# Antibody loops on the helical face of a MerR family regulator

The surface covered by this antibody Fv was a mostly helical patch on a bacterial MerR family transcriptional regulator, where leucine, isoleucine and alanine lay among charged and polar side chains. All structures and binding effects here came from computation, and none should be taken as an experimental result.

Target sequence: MTITEASRRYGLTPDTLRYYERIGLIPRVPRTPSGRRDYDETACGWIELMKCMRAAGVQIEALIEYVRLCREPGDTAAARREILLSQRALLQARVEDMQQALRRLDHKIALCGERKGPA

Starting binder: VH: EVQLVESGGGLVQPGRSLRLSCAASGFTLSYSTMHWVRQAPGKGLEWVSGIISFSGKTDYADSVKGRFTISRDNAKNSLYLQMNSLRAEDTALYYCAKAAFFEESPTSALAYWGQGTLVTVSS VL: DIQMTQSPSSLSASVGDRVTITCRASQSIGYRVNWFQHKPGKAPKLLIYGASNLQSGVPSRFSGSGSGTDFTLTISSLQPEDFATYYCQQGRGPTSYTFGQGTKLEIK

Predicted complex (target, then binder):
Amino acid sequence: MTITEASRRYGLTPDTLRYYERIGLIPRVPRTPSGRRDYDETACGWIELMKCMRAAGVQIEALIEYVRLCREPGDTAAARREILLSQRALLQARVEDMQQALRRLDHKIALCGERKGPA
Amino acid sequence: EVQLVESGGGLVQPGRSLRLSCAASGFTLSYSTMHWVRQAPGKGLEWVSGIISFSGKTDYADSVKGRFTISRDNAKNSLYLQMNSLRAEDTALYYCAKAAFFEESPTSALAYWGQGTLVTVSS
Amino acid sequence: DIQMTQSPSSLSASVGDRVTITCRASQSIGYRVNWFQHKPGKAPKLLIYGASNLQSGVPSRFSGSGSGTDFTLTISSLQPEDFATYYCQQGRGPTSYTFGQGTKLEIK
């Protein structure tokens, strides 16, 4: 799959896809004999995961380190687990903030649903 | 094994500066949220400052804001507290603490502590 | 900042007693309360995380409950080694962790 096809499929600009590779958010993408990027199933799997994690607000630096550890020789499972658990805790705090905002909105909506005209 | 060893405490005059260090082993310091907590003589525990994993965003208690700076050196796996414009009320035992994370709950807690380094601010 | 208010500030009890310590947050923090035991000359020890989860190695006589703003630490049958100062801590992230003022538990 070309960079243009990957861009269309995932809704990310070609510049964003190149940037993801450059900073280590996705592993190095294979090249064709002509030197063009070839987004194989492995590369697409990484793009899909990172798009989801970034949309949820997971720290980019944590994701980059996670990718690095996935490729490092030896047993990195404990380190990878610590990164994921810490990111889950940060994400859960944001979820709780959003839930509180929803409760406040629900309260405001209920007040608008109460008729303030004739009783 | 997670170990935290504080150093850099001592006797210092009011208005002066001091830098505390915390050497971490058994984990990569930047993967965790790290904290300084202090206890003044005869007082309870007071959270002083924290630095979050990876991004390094910092926060401070109001009592030290503008005077203290938390930082880390990932290459040395060490945490620091730069304490400027020291006051007598900053006299305390200073602990370095590491957050722990749990499968049973997405919360975090200060599960790992050093033994502390004493800072005395006195004329 | 979220303020944590503990009650009582001190407590006298006998071995075998059931002890309850409460903590109130100035705003809702969900389940993000941790409980610590602190003895002179020692580092603080985590007992309970996330309001009700027992930390590994902590005796089952310790338990925690509550959510929102009101939280409780209970020691079901007090032992001699339990005389210490107890702290609640709010853990609502990502960086601000505040402690209650502490509850000193003394032998009667």

HC and LC mark the binder's heavy and light chains, and residues without a prefix belong to the target. Numbering is sequential along each chain and follows no antibody scheme. Each mutant was built on and compared with the working design, meaning the best one up to that point.

## CDR-H3 and CDR-L1 along the R81 to E96 stretch

The first mutant, HC E103P in CDR-H3, was predicted to bind about as tightly as the starting design. The glutamate had packed against R81, formed a salt bridge with it and made a backbone hydrogen bond with R88. Proline only grazed L85 and R88. Those polar contacts were apparently worth little overall, perhaps because exposed charges interact almost as well with water. The swap was not kept.

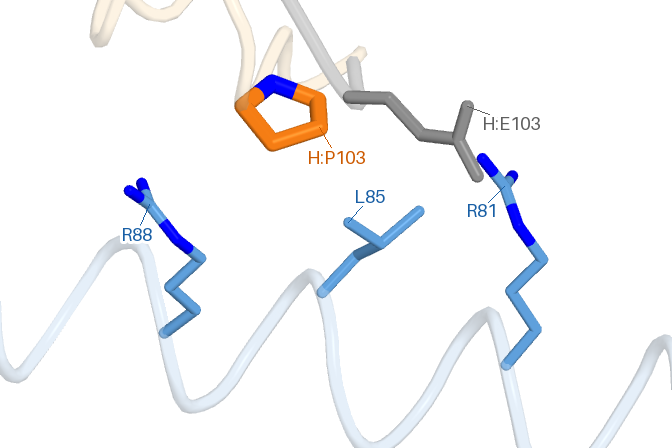
HC E103P near R81, L85 and R88, with the old side chain in gray, the new one in orange and target residues in blue. Dashes in these pictures mark polar contacts in a single prediction; some don't hold up in repeat predictions, and the text doesn't count them.

With LC R32P in CDR-L1, the modelled interface deteriorated sharply. The arginine had lain against E96 and formed a salt bridge with it, whereas the mutant could not be placed reliably on the target. Proline has neither the reach nor the charge to replace that pairing, and it may also have strained the loop.

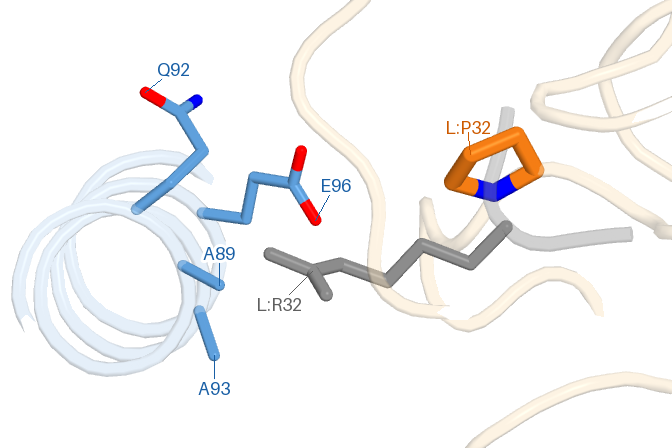
LC R32P laid onto the earlier pose, beside A89, Q92, A93 and E96.

HC P106Y, in CDR-H3, improved the modelled interface. Proline had packed only on Q92, while tyrosine covered R88 as well. Nearby, HC F101 traded its contact with S86 for packing on R88 and Q92, and HC E103 stopped packing on R81. Arginine and glutamine have long stems and flat ends that suit an aromatic ring, which probably explained the gain. This mutant became the working design.

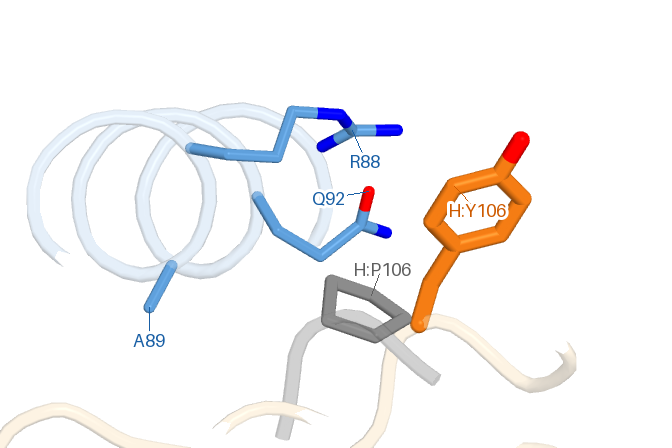
HC P106Y with R88, A89 and Q92.

The LC R32W mutant was predicted to bind far more weakly. The salt bridge and packing at E96 gave way to a model with no dependable binding position. Tryptophan is large but uncharged, so together with the proline result this suggested that the site needed a flexible, positive partner for E96.

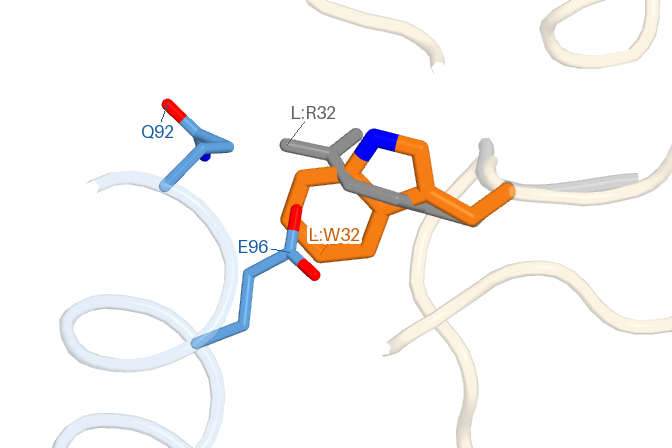
LC R32W laid onto the earlier pose, next to Q92 and E96.

## The heavy-chain patch around E65 and I83, and neighboring loops

Swapping in asparagine with HC Y31N made the modelled interface deteriorate severely. This CDR-H1 tyrosine had hydrogen-bonded to E65 and packed on E65, A79, E82 and I83, bridging two helical segments. No trustworthy pose emerged for the mutant. Asparagine can form hydrogen bonds, but it was probably too short and offered too little surface to fill the same space.

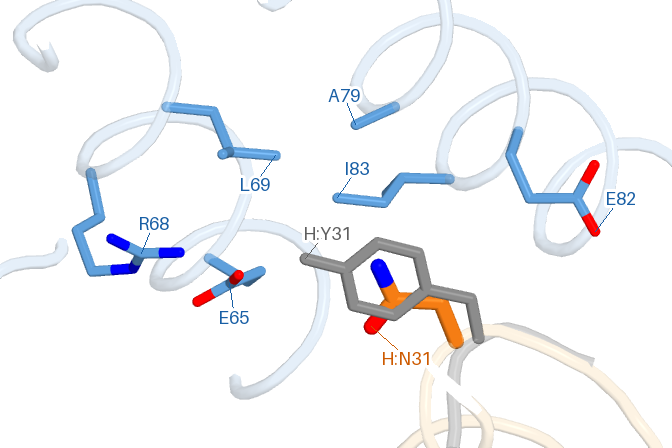
HC Y31N among E65, R68, L69, A79, E82 and I83.

Combining HC S53Q with HC F101V left predicted binding essentially unchanged. In CDR-H2, glutamine retained the serine's backbone hydrogen bond to Q59 and added packing on L90. In CDR-H3, valine packed on L85 and A89, where phenylalanine had covered R88, A89 and Q92.

Elsewhere, HC Y106 gained L85 and LC R32 gained A93. HC I52 left L90, and E82 lost its hydrogen bond with HC S32 and its salt bridge with HC K98. Gains and losses may have cancelled, and neither swap was carried forward.

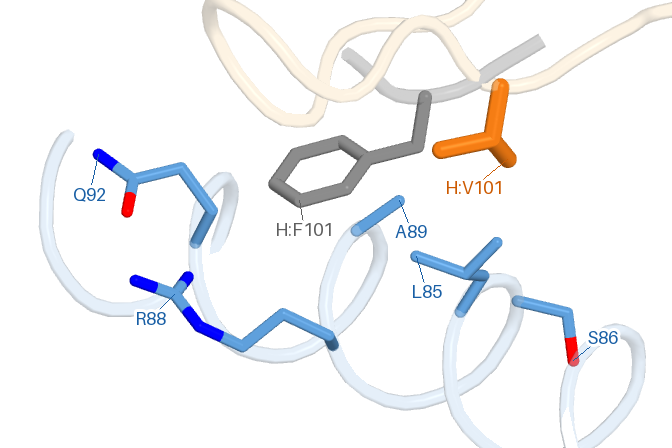
HC F101V with L85, S86, R88, A89 and Q92.

Much weaker binding was predicted for HC F54L together with LC S28I. The CDR-H2 phenylalanine had packed on E61, A62, E65 and I83, and leucine kept all but E61. In CDR-L1, serine had brushed R103, and isoleucine made similarly faint contact with Q100 and R103. The HC S53 backbone bond to Q59 also disappeared, as did HC F101 packing on Q92. A poorer fit of CDR-H2 was plausible, but the paired swaps left the cause unresolved.

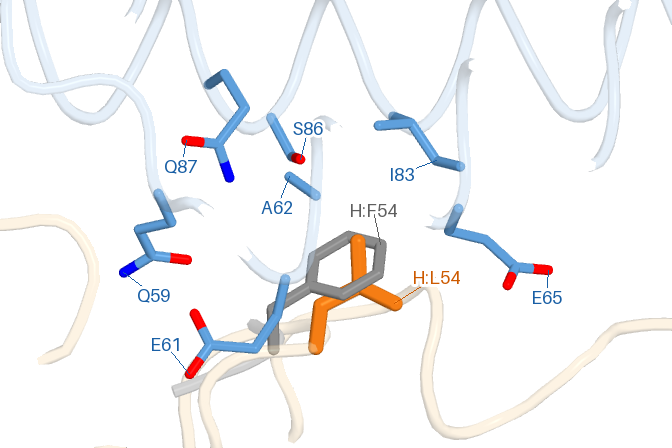
HC F54L with Q59, E61, A62, E65, I83, S86 and Q87.

The next mutant carried HC F54M and LC G93E, and its modelled interface deteriorated badly. The phenylalanine had been well packed and the CDR-L3 glycine had only skimmed A93, but the mutant yielded no credible complex. Flexible methionine may have been a poor substitute for a flat ring, or glutamate may have crowded the helix near acidic E96 and D97. Either swap could have been responsible.

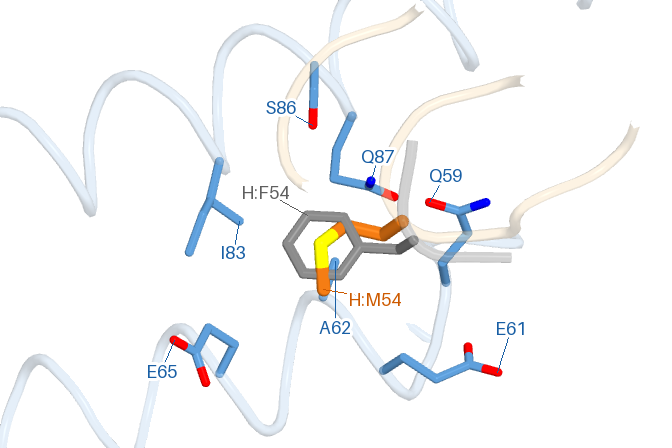
HC F54M laid onto the earlier pose, near Q59, E61, A62, E65, I83, S86 and Q87.

## CDR-H2 and the light-chain loops, from Q59 to E96

HC S55L plus LC P94W was predicted to bind far more weakly too. The CDR-H2 serine had hydrogen-bonded to Q59, and the CDR-L3 proline had rested on L90. With both replaced, the binding position became too uncertain to read contacts from. Leucine lacks the serine's hydroxyl, while tryptophan adds bulk and removes a backbone constraint, but their effects could not be separated.

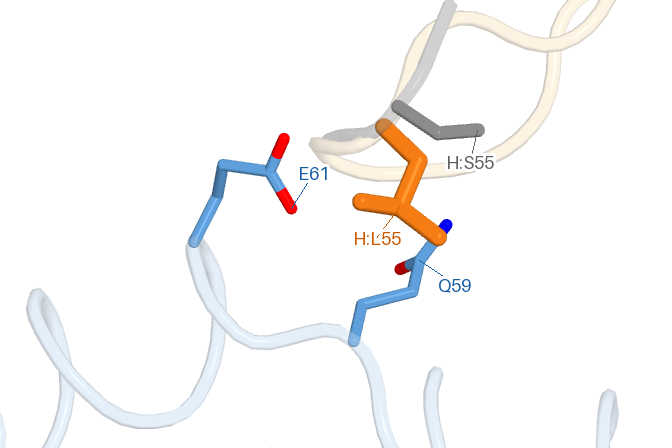
HC S55L laid onto the earlier pose, beside Q59 and E61.

LC G93P made no appreciable difference to the modelled interface. Glycine had been in marginal contact with A93, and proline packed on A89 instead. Meanwhile, HC F101 lost its packing on Q92 and LC Q27 lost a hydrogen bond to Q100. The loop evidently tolerated a compact, rigid residue without a net benefit, so the working design kept its glycine.

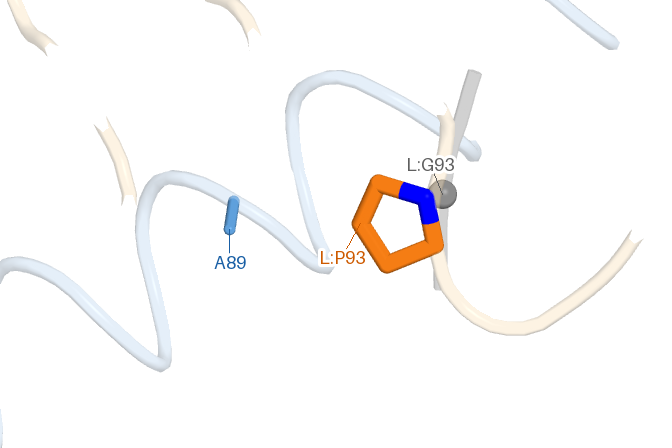
LC G93P next to A89.

For LC R32T with LC P94L, predicted binding was far weaker. Arginine had paired with E96 and proline had packed on L90, but this mutant settled on the target in a different pose, with threonine just reaching R22 and leucine packing on I23. The result fitted the earlier losses at LC position 32, although the second swap could also have contributed.

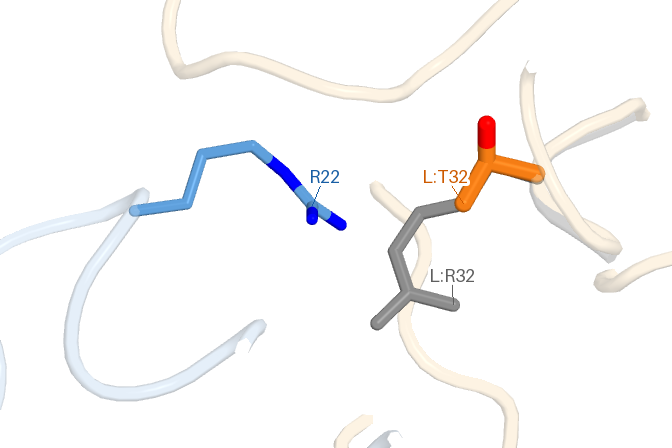
LC R32T near R22, with the old binder laid onto the new pose.

## Across the heavy-chain loops

On its own, HC F54N caused a large deterioration in the modelled interface. The ring's packing on E61, A62, E65 and I83 was replaced by a model with no reliable placement. This single swap showed that the position mattered in the predictions. A small polar amide was probably a poor cover for the nonpolar A62 and I83.

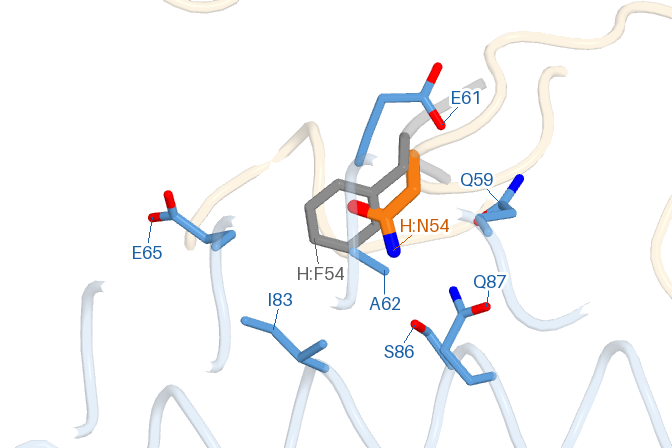
HC F54N laid onto the earlier pose, near Q59, E61, A62, E65, I83, S86 and Q87.

HC Y31S was also predicted to bind much more weakly. Serine scarcely reached E65, giving up the tyrosine's hydrogen bond and its broad packing. HC S32 lost its bond to E82, and HC F101 shifted from R88 and Q92 to S86. A new salt bridge between LC R92 and E96 did not compensate. As with asparagine, a polar group seemed insufficient without the ring's length and surface.

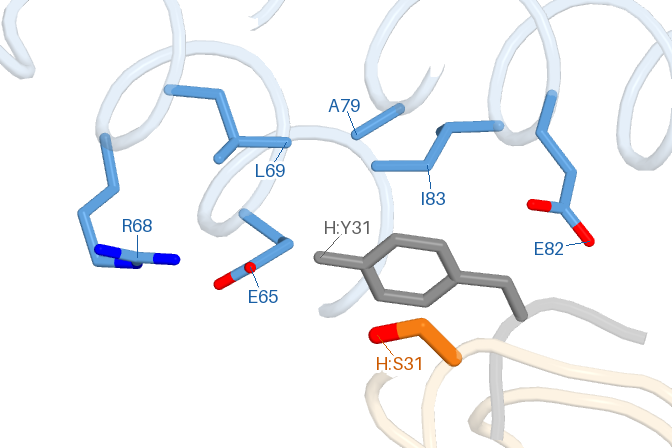
HC Y31S among E65, R68, L69, A79, E82 and I83.

Pairing HC S53P with HC E103P gave a mutant predicted to bind more tightly. HC P53 preserved the backbone hydrogen bond to Q59. HC P103 kept the packing on L85 that the glutamate had made in the working design, but dropped the R81 salt bridge. HC Y31 also stopped packing on E82, and LC R92 lost its salt bridge with D97.

The contacts did not explain the gain, though prolines might have stiffened the loops in a useful shape. HC E103P had been neutral alone, but before HC Y106 was present, so neither swap could take sole credit. Both entered the working design.

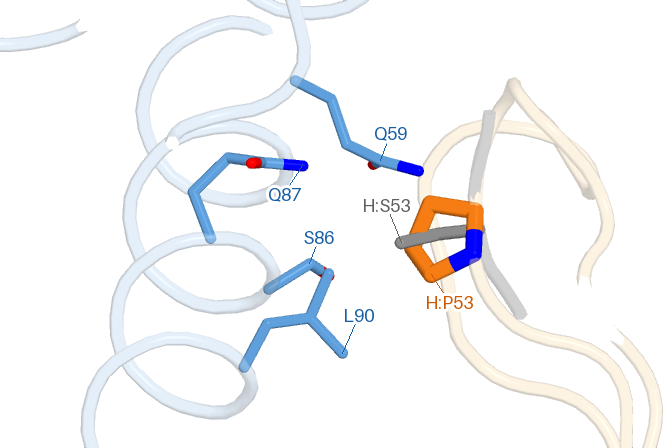
HC S53P with Q59, S86, Q87 and L90.

When HC Y106P restored the original proline, the modelled interface deteriorated. Tyrosine had packed on R88 and Q92, while proline made only glancing contact with Q92. HC F101 again left R88 and Q92 for S86. This mirrored the forward swap and suggested that the tyrosine both covered the helix and helped position its aromatic neighbor. The tyrosine stayed.

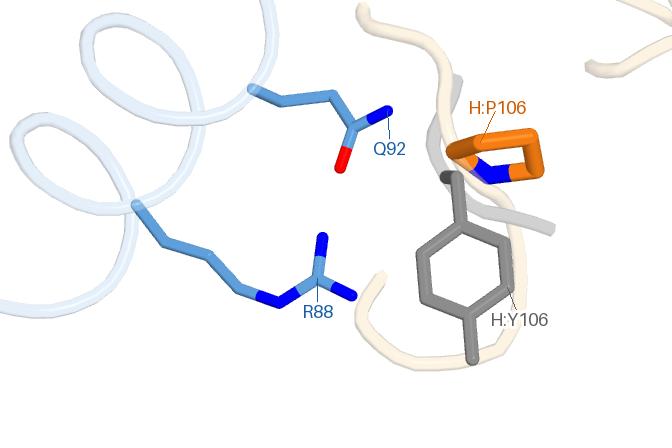
HC Y106P beside R88 and Q92.

## The whole interface

The best design carried HC S53P, HC E103P and HC P106Y, with the light chain unchanged. It was predicted to bind far more tightly than the starting design, although confidence in its modelled interface was only moderate.

Final binder: VH: EVQLVESGGGLVQPGRSLRLSCAASGFTLSYSTMHWVRQAPGKGLEWVSGIIPFSGKTDYADSVKGRFTISRDNAKNSLYLQMNSLRAEDTALYYCAKAAFFPESYTSALAYWGQGTLVTVSS VL: DIQMTQSPSSLSASVGDRVTITCRASQSIGYRVNWFQHKPGKAPKLLIYGASNLQSGVPSRFSGSGSGTDFTLTISSLQPEDFATYYCQQGRGPTSYTFGQGTKLEIK

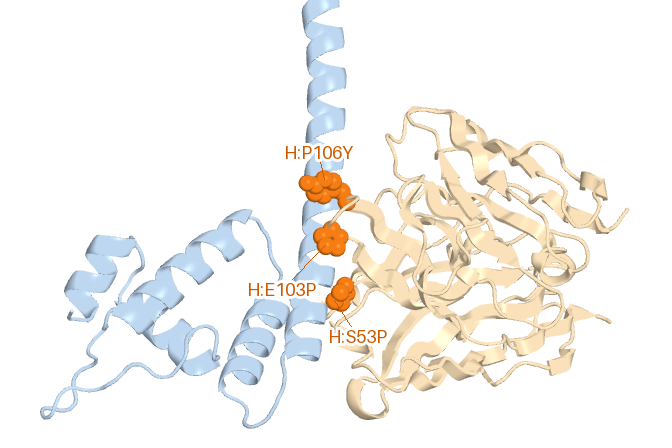
The final complex, with the target in pale blue, the binder in pale orange and side chains that differ from the start as orange spheres.

The predictions favored aromatic side chains over the target's helices: HC Y31 across E65, L69, A79 and I83, HC F54 on E61, A62, E65 and I83, and HC Y106 on R88 and Q92. They also favored a long, positive side chain at LC position 32, facing E96. Prolines at HC positions 53 and 103 helped as a pair, and the R81 salt bridge appeared dispensable.

The models argued against small polar residues at HC positions 31 and 54, proline at HC position 106 and the uncharged replacements tried for LC R32. HC S55 at Q59 and LC P94 on L90 looked worth preserving, with less certainty because each was changed only alongside another swap.